Mutations in a minibinder against Dps

The target was the DNA starvation/stationary phase protection protein Dps: MAKSAAKNPTVKSPAVKAPTSSPAFVSDLKTSTRAAMIALLNKRLADAIDLKLAVKQAHWNIKGPSFIGIHLLLDEVSGRVEDHYDTIAERCVQLGGTAHGTLQSVAKATSLTPYPTDATAQDEHVRQISDHLGAFAKNCREAVDDADEAGDAITADIFTSIARAVDKDHWFIGAHLG

The starting binder was: GLSEEEALEEAYRLYRRSVRRPGRDLDDDERRELLDVAADQFEEHGPDEDDEDDRALYRALRRWRRARRR

Predicted structure:
């Protein structure tokens, strides 16, 4: 009998004793702060995975006079976005959370707009990817503010670093429209 | 006891005090989502025993989950 994938999120092991401390690897941040950061990190994880797929969609389907340069650039951008969401997911786990990176979780949680599947022209793909990179960078800057207010300077630093890298890619892509 | 909605409001107020989240306007479903993550963490790891805000939040989350089951 195949296990239903719809039941995975509800499986919990019962604890027979009351928890009195965090596991050895979980940071010394208080439980409420860690919980808030876990929620934030999973939201941004969904955005980043969605973004990676949008970039690959453009990479596969772009056509135009600057094809080879943009085609290769998009694959480099995709690789950097993958590194970004790996960092986000791992921070979530370091704080005692579960990273939610499945296709179904991403589809439910992403805040990015759907990427058009009928776009083929170079300028449309460039405009769309530029807009998606801009939206993700804005979300990362908001995450910096949220993490700083919550007292998790390390999560704030992570999103600052990601935002800086995404701003550079936003520039690389967006400059094609100029 | 408190209704689920009253318990939600109390738990969310204590959540904001403990975490100091700035100016976000969340609806009740979004608040429930955040509070479920918090409740799971408190159930698994316990509150910081020396932090009164965490302890108060923990108690409110337990009351909230009890109210939801009714």

All structures and outcomes described here came from computation, and none from measurement.

The first design carried D40M and Q41F, both in the binder's second helix. D40 had no lasting contact, while Q41 lay against target A35 and I38 and hydrogen-bonded to R34 and the G96 backbone. The binder was predicted to bind about as avidly as the parent sequence, which was kept. F41 covered the same patch plus target T31 without those hydrogen bonds, and binder V37 lost its contacts. The added nonpolar surface may have just offset the losses.

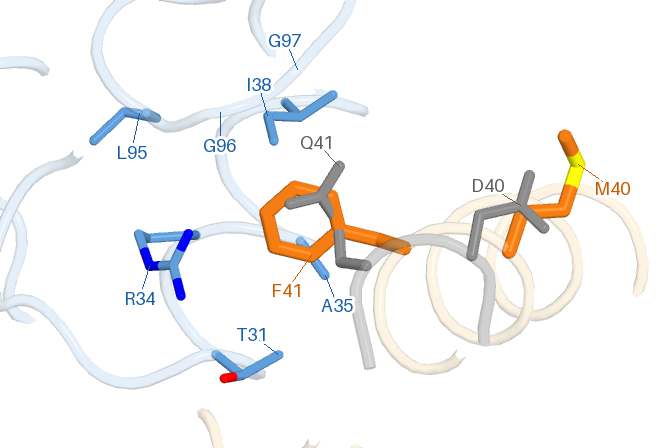
Q41F and D40M by target R34, A35, I38 and G96, with old side chains gray, new ones orange and target residues blue. Dashes in these pictures mark polar contacts in a single prediction; the description keeps to bonds found in a majority of the models.

Next came V19R and D54G. V19, in the first helix, rested on target S32, A36 and A150. D54, in the third, touched target K30 and hydrogen-bonded to S32 and the T31 backbone. The modelled complex became far less stable. R19 reached only A150, and G54 held nothing. Either crowding by arginine or removal of the carboxylate could have been responsible.

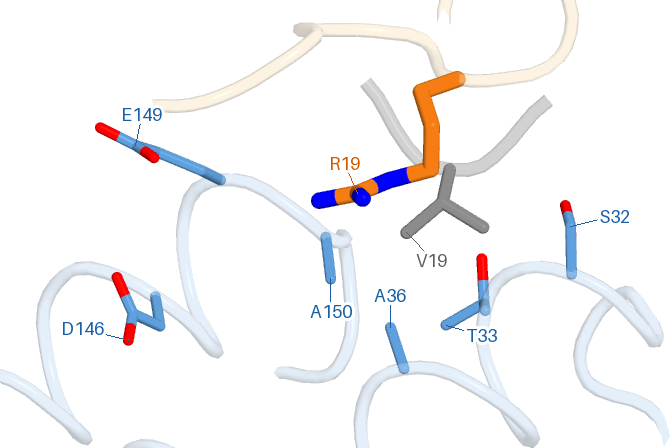
V19R near target S32, A36 and A150.

V37D, Q41Y and E44R all fell in the second helix, where V37 and Q41 shared target A35 and I38, and E44 grazed target P19. Predicted affinity moved downward. Y41 hydrogen-bonded to target R34 and the L95 backbone, but D37 disengaged, and binder R24 lost its salt bridge to target D146. Since the tyrosine was accommodated, a charge facing nonpolar A35 and I38 seemed the likelier cost.

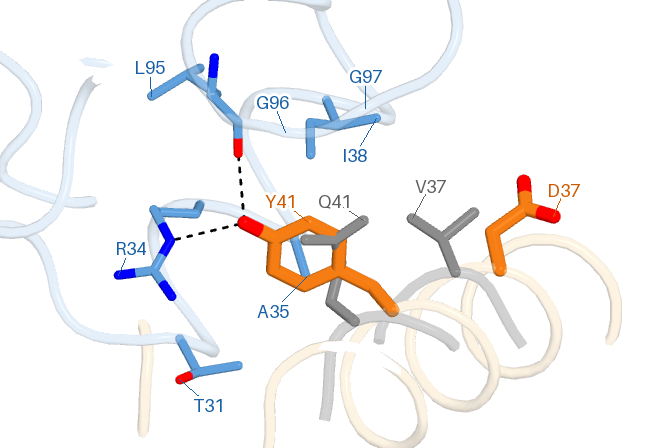
Q41Y and V37D near target R34, A35, I38 and L95.

Another design combined A38V, D48Q and R65D. A38 brushed target A35, loop residue D48 leaned on target K30, and R65 had no steady partner. This binder was expected to bind less avidly than the parent sequence. V38 pressed against A35 and Q48 stayed on K30, yet the binder's R21, P22 and R24 let go of target D146 and E149. Extra bulk at position 38 may have disturbed the fit, though it was not tested alone.

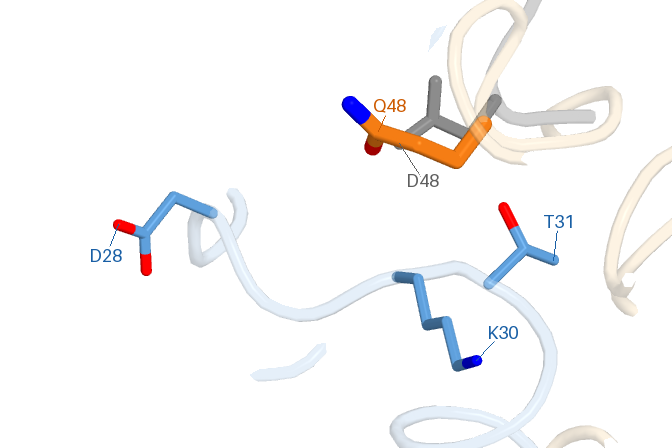
D48Q near target D28, K30 and T31.

E49M and D54L changed a loop residue without regular contacts and the aspartate that held target K30, T31 and S32. The computed complex was much less stable, and the binder could not be placed reliably. A leucine side chain cannot accept hydrogen bonds, which plausibly undid that attachment.

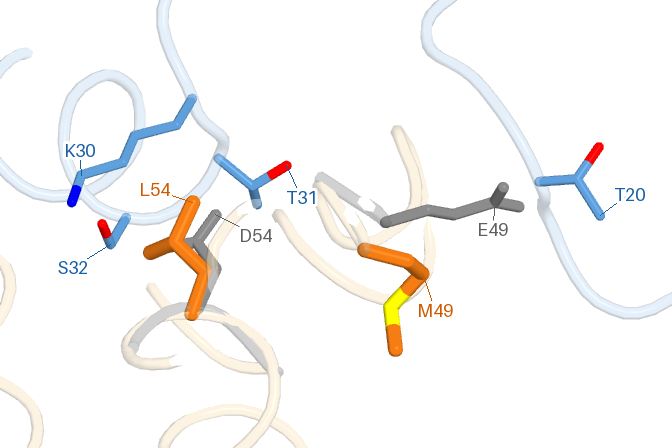
D54L and E49M, laid onto the parent's pose, near target K30, T31 and S32.

D54T altered the same aspartate, accompanied by R65T away from the interface. Predicted affinity fell sharply. T54 only skimmed target K30, the binder shifted, and its V19 left target S32 and A36. A short, neutral hydroxyl side chain apparently could not stand in for the carboxylate.

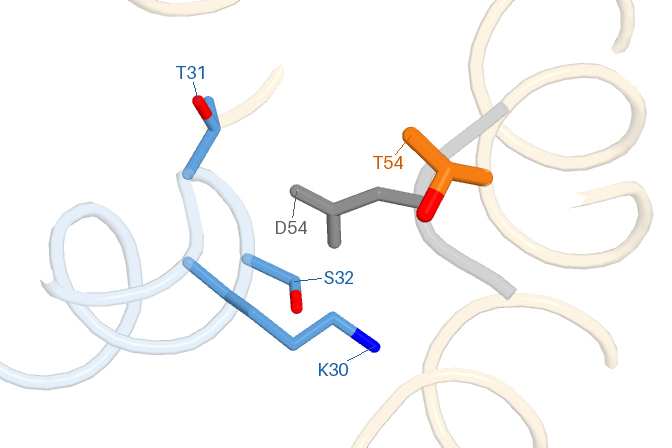
D54T near target K30, T31 and S32.

S18A was paired with L26F. S18, in the first helix, hydrogen-bonded to target K30 and S32, while loop residue L26 had no consistent contact. The binder was predicted to bind more avidly, and it became the parent sequence. A18 retained only the backbone hydrogen bond to K30, and F26 found no steady partner. The contacts did not explain the gain, but suggested that the serine hydroxyl was dispensable.

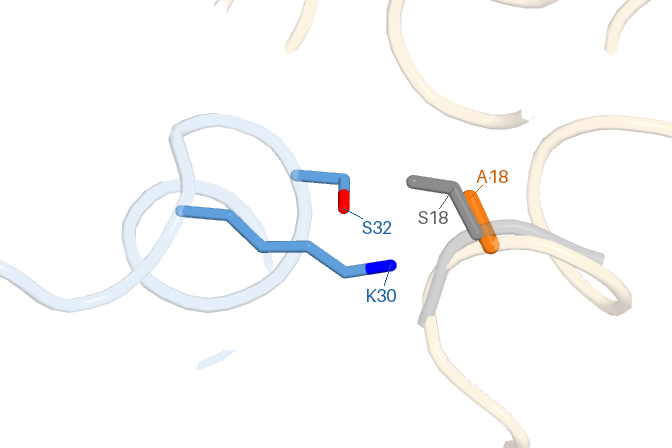
S18A near target K30 and S32.

On that background came R24Y and E44F. R24 formed salt bridges from its loop to target E142 and D146, and E44 lightly touched target K3, S21 and G96. The modelled complex lost stability. Y24 engaged nothing, and F44 made only glancing contacts. The loss of a positive charge beside an acidic patch was the simplest explanation.

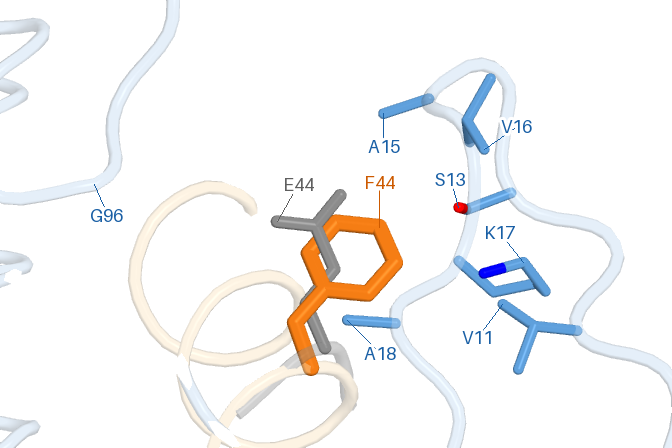
E44F near target V16, K17 and A18.

R24N with D54T changed both that salt-bridging arginine and the aspartate bonded to target T31 and S32. Computed affinity moved steeply downward, and no dependable pose emerged. Polar attachments at both ends of the site had probably been removed together.

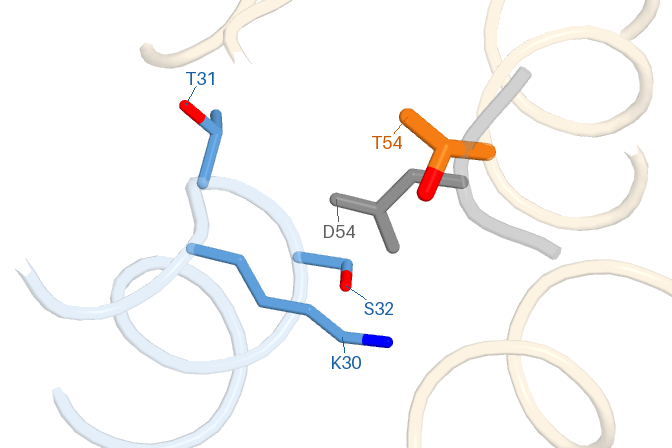
D54T beside target K30, T31 and S32.

A38W and G46Q replaced two small residues, the alanine close to target A35 and a loop glycine whose backbone hydrogen-bonded to target T31. The binder was expected to bind far less avidly than the parent sequence. Its position was too uncertain to read contacts from. Tryptophan may have been too large for the space over A35, although the loop mutation could have contributed.

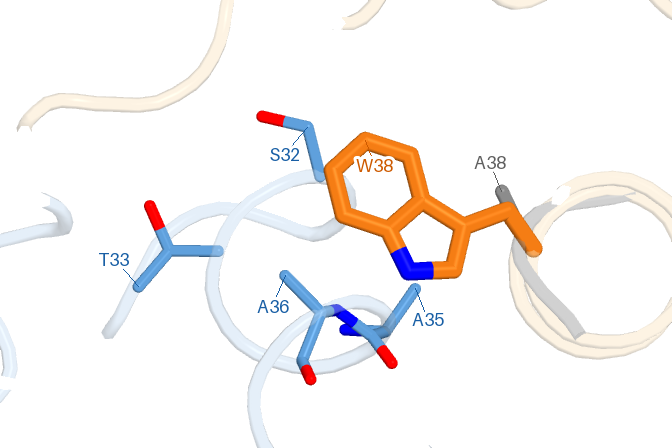
A38W, laid onto the parent's pose, near target S32, A35 and A36.

G46S and D48S changed that same glycine and a nearby aspartate, which now only brushed target K30 and T31. The predicted complex was about as stable as before, and the parent sequence stood. S46 grazed target T20 and T31 without the backbone hydrogen bond, and S48 had no steady contact. Neither original residue appeared essential.

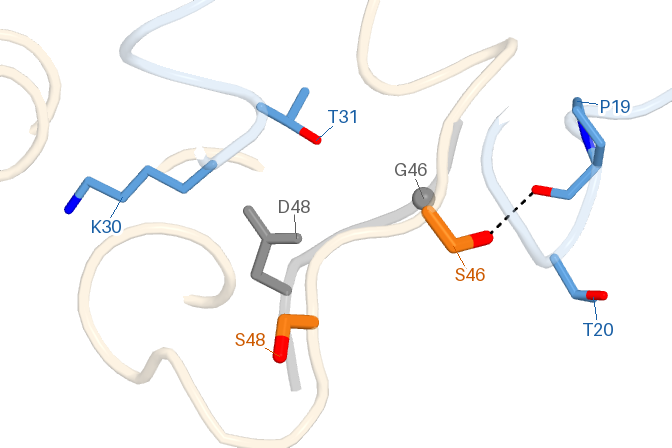
G46S and D48S near target T20, K30 and T31.

Q41H and H45I followed. Q41 still bonded to target R34 and G96, and H45, a helical turn further on, lay against target S22 and P23, hydrogen-bonding to the serine. Predicted affinity dropped a long way. H41 occupied the glutamine's patch without its hydrogen bonds, and I45 left S22 and P23. Phenylalanine had given up the same bonds at position 41 with no net penalty, so the cost may have come from losing H45, or from histidine compensating less well.

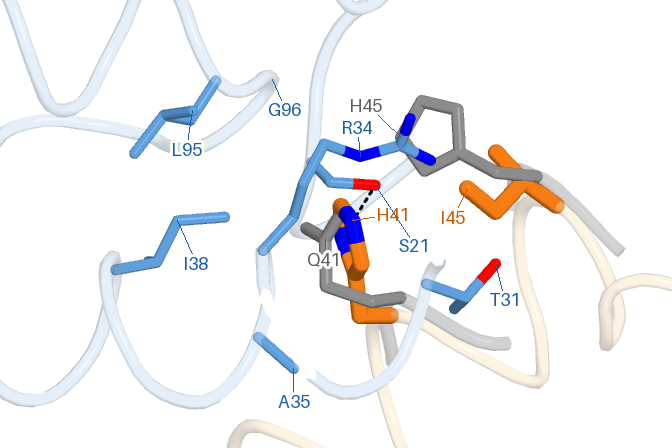
Q41H and H45I near target T31, R34, I38 and G96.

A18M and D54N altered two neighbours of target K30, the alanine bonded to it through the backbone and the aspartate that also held T31 and S32. The binder was predicted to bind much less avidly than the parent sequence, with no trustworthy placement. Asparagine nearly matches aspartate in shape, hinting that the charge mattered, but methionine's bulk was another possible cause.

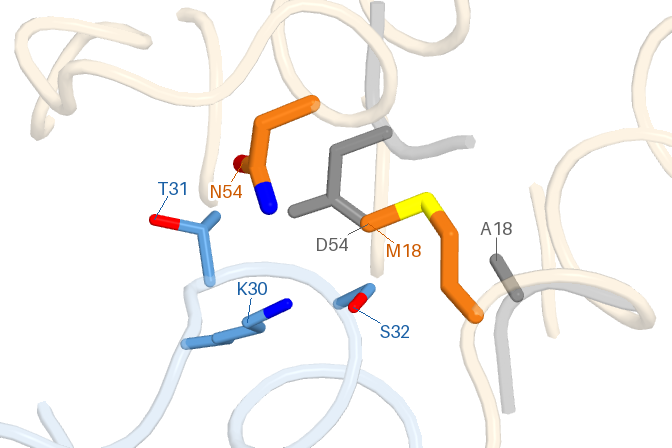
D54N and A18M near target K30, T31 and S32.

A18R, E44R and D48L replaced that alanine and two acidic residues with only marginal contacts. The modelled complex was far less stable, and its arrangement was unresolved. All three mutations made the binder more positive, which may have been unfavorable near target K30 and R34. Crowding at position 18 was again possible.

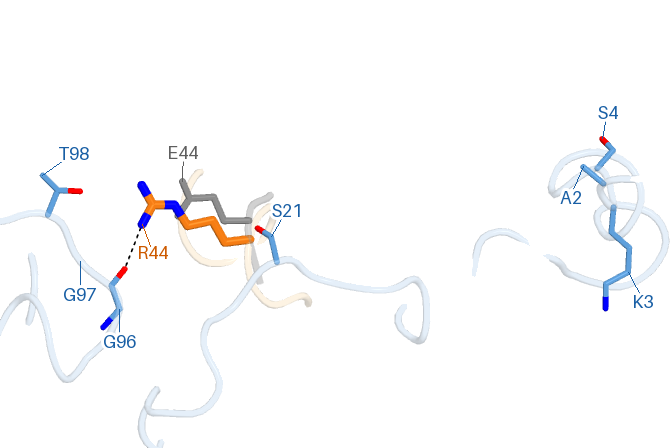
E44R near target K3, S21 and G96.

S3T, R20G and F42M came together. S3 lay outside the interface, R20 grazed target E149, and F42, in the second helix, sat on target T31 and S32. Predicted affinity moved upward, and all three mutations entered the parent sequence. M42 kept the phenylalanine's partners, while target D146 exchanged its salt bridge with binder R24 for a hydrogen bond to the binder's G23 backbone. Glycine may have let the loop settle, or flexible methionine may have fitted better; the effects were not separated.

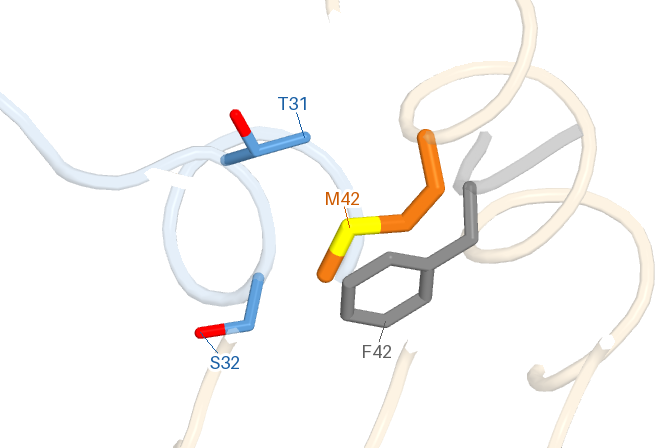
F42M near target T31 and S32.

Q41Y and M42S then changed the glutamine bonded to target R34 and G96 and the methionine covering T31 and S32. The binder was expected to bind far less avidly than the parent sequence. Y41 again bonded to target R34 and the L95 backbone, but S42 scarcely reached T31, and the binder moved. Lost packing at position 42 was a likely cause, though tyrosine had now appeared in two unfavorable designs.

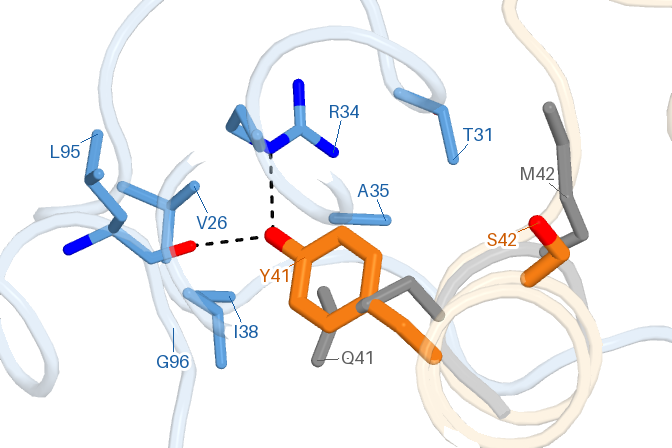
Q41Y and M42S near target T31, R34, I38 and L95.

Y15E and V37I changed a first-helix tyrosine lying on target A36 and the valine against target A35, I38 and A39. The computed complex gained stability, and this design became the parent sequence. I37 kept the valine's partners and E15 made no lasting contact. The binder shifted, bringing its V19 onto target T33 and A150 and its P22 onto A36. Removing the tyrosine may have allowed closer seating, or isoleucine may have filled the nonpolar patch better.

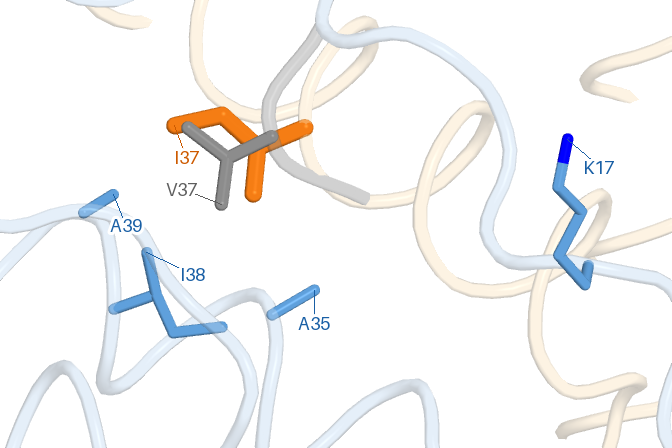
V37I near target A35, I38 and A39.

M42R and E44Q replaced the methionine on target T31 and S32 and a glutamate that now had no steady contact. Predicted affinity moved sharply downward. R42 touched T31 and hydrogen-bonded to S32, and Q44 brushed target S21, but the backbone hydrogen bonds from binder A18 and G46 disappeared. A long, charged side chain in this close-fitting spot probably disrupted its surroundings.

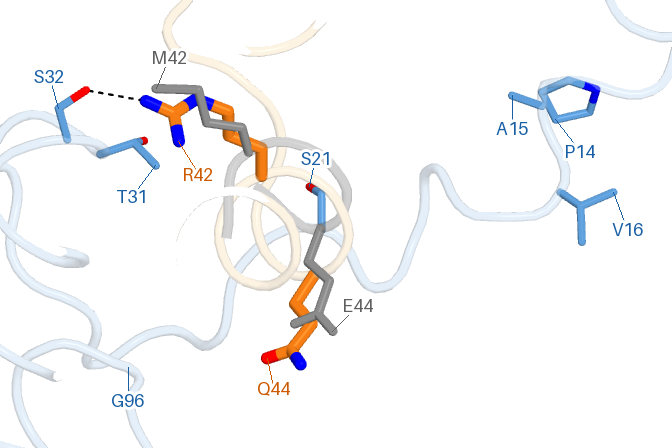
M42R and E44Q near target S21, T31 and S32.

The best design therefore carried S3T, Y15E, S18A, R20G, L26F, V37I and F42M. Its interface was modelled with confidence, and it was predicted to bind far better than the starting binder: GLTEEEALEEAYRLERRAVGRPGRDFDDDERRELLDIAADQMEEHGPDEDDEDDRALYRALRRWRRARRR

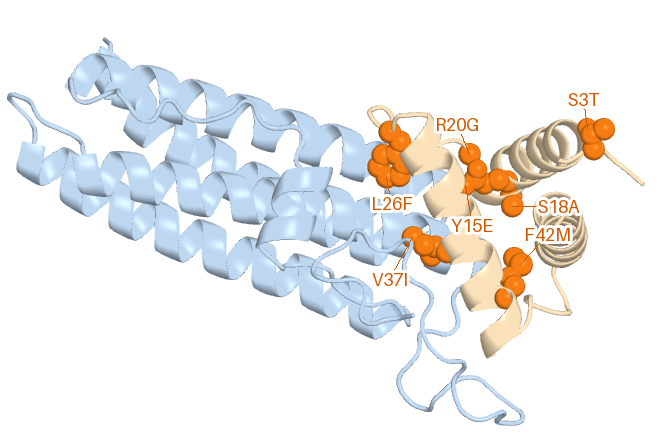
The final complex, with the target pale blue, the binder pale orange and side chains that differed from the start as orange spheres.

Above all, the predictions favored aspartate at binder position 54, facing target K30, T31 and S32. Every design that replaced it fared far worse, although each carried another mutation. They also favored nonpolar packing along the target helix, with valine at binder position 19, isoleucine or valine at 37, methionine or phenylalanine at 42, and small alanines at 18 and 38. Glutamine at 41 supplied hydrogen bonds to target R34 and G96, though phenylalanine was tolerated.

Around this core, the favored design paired charges: binder R24 with target D145 and D146, D25 with target R44, E30 with target K43, and D51 with target K30. Of these, only R24 was ever mutated. With the caution that mutations always came in groups, the predictions argued against replacing binder D54 or R24, placing charge at 19, 37 or 42, shrinking 42 to serine, or adding bulk at 18 or 38.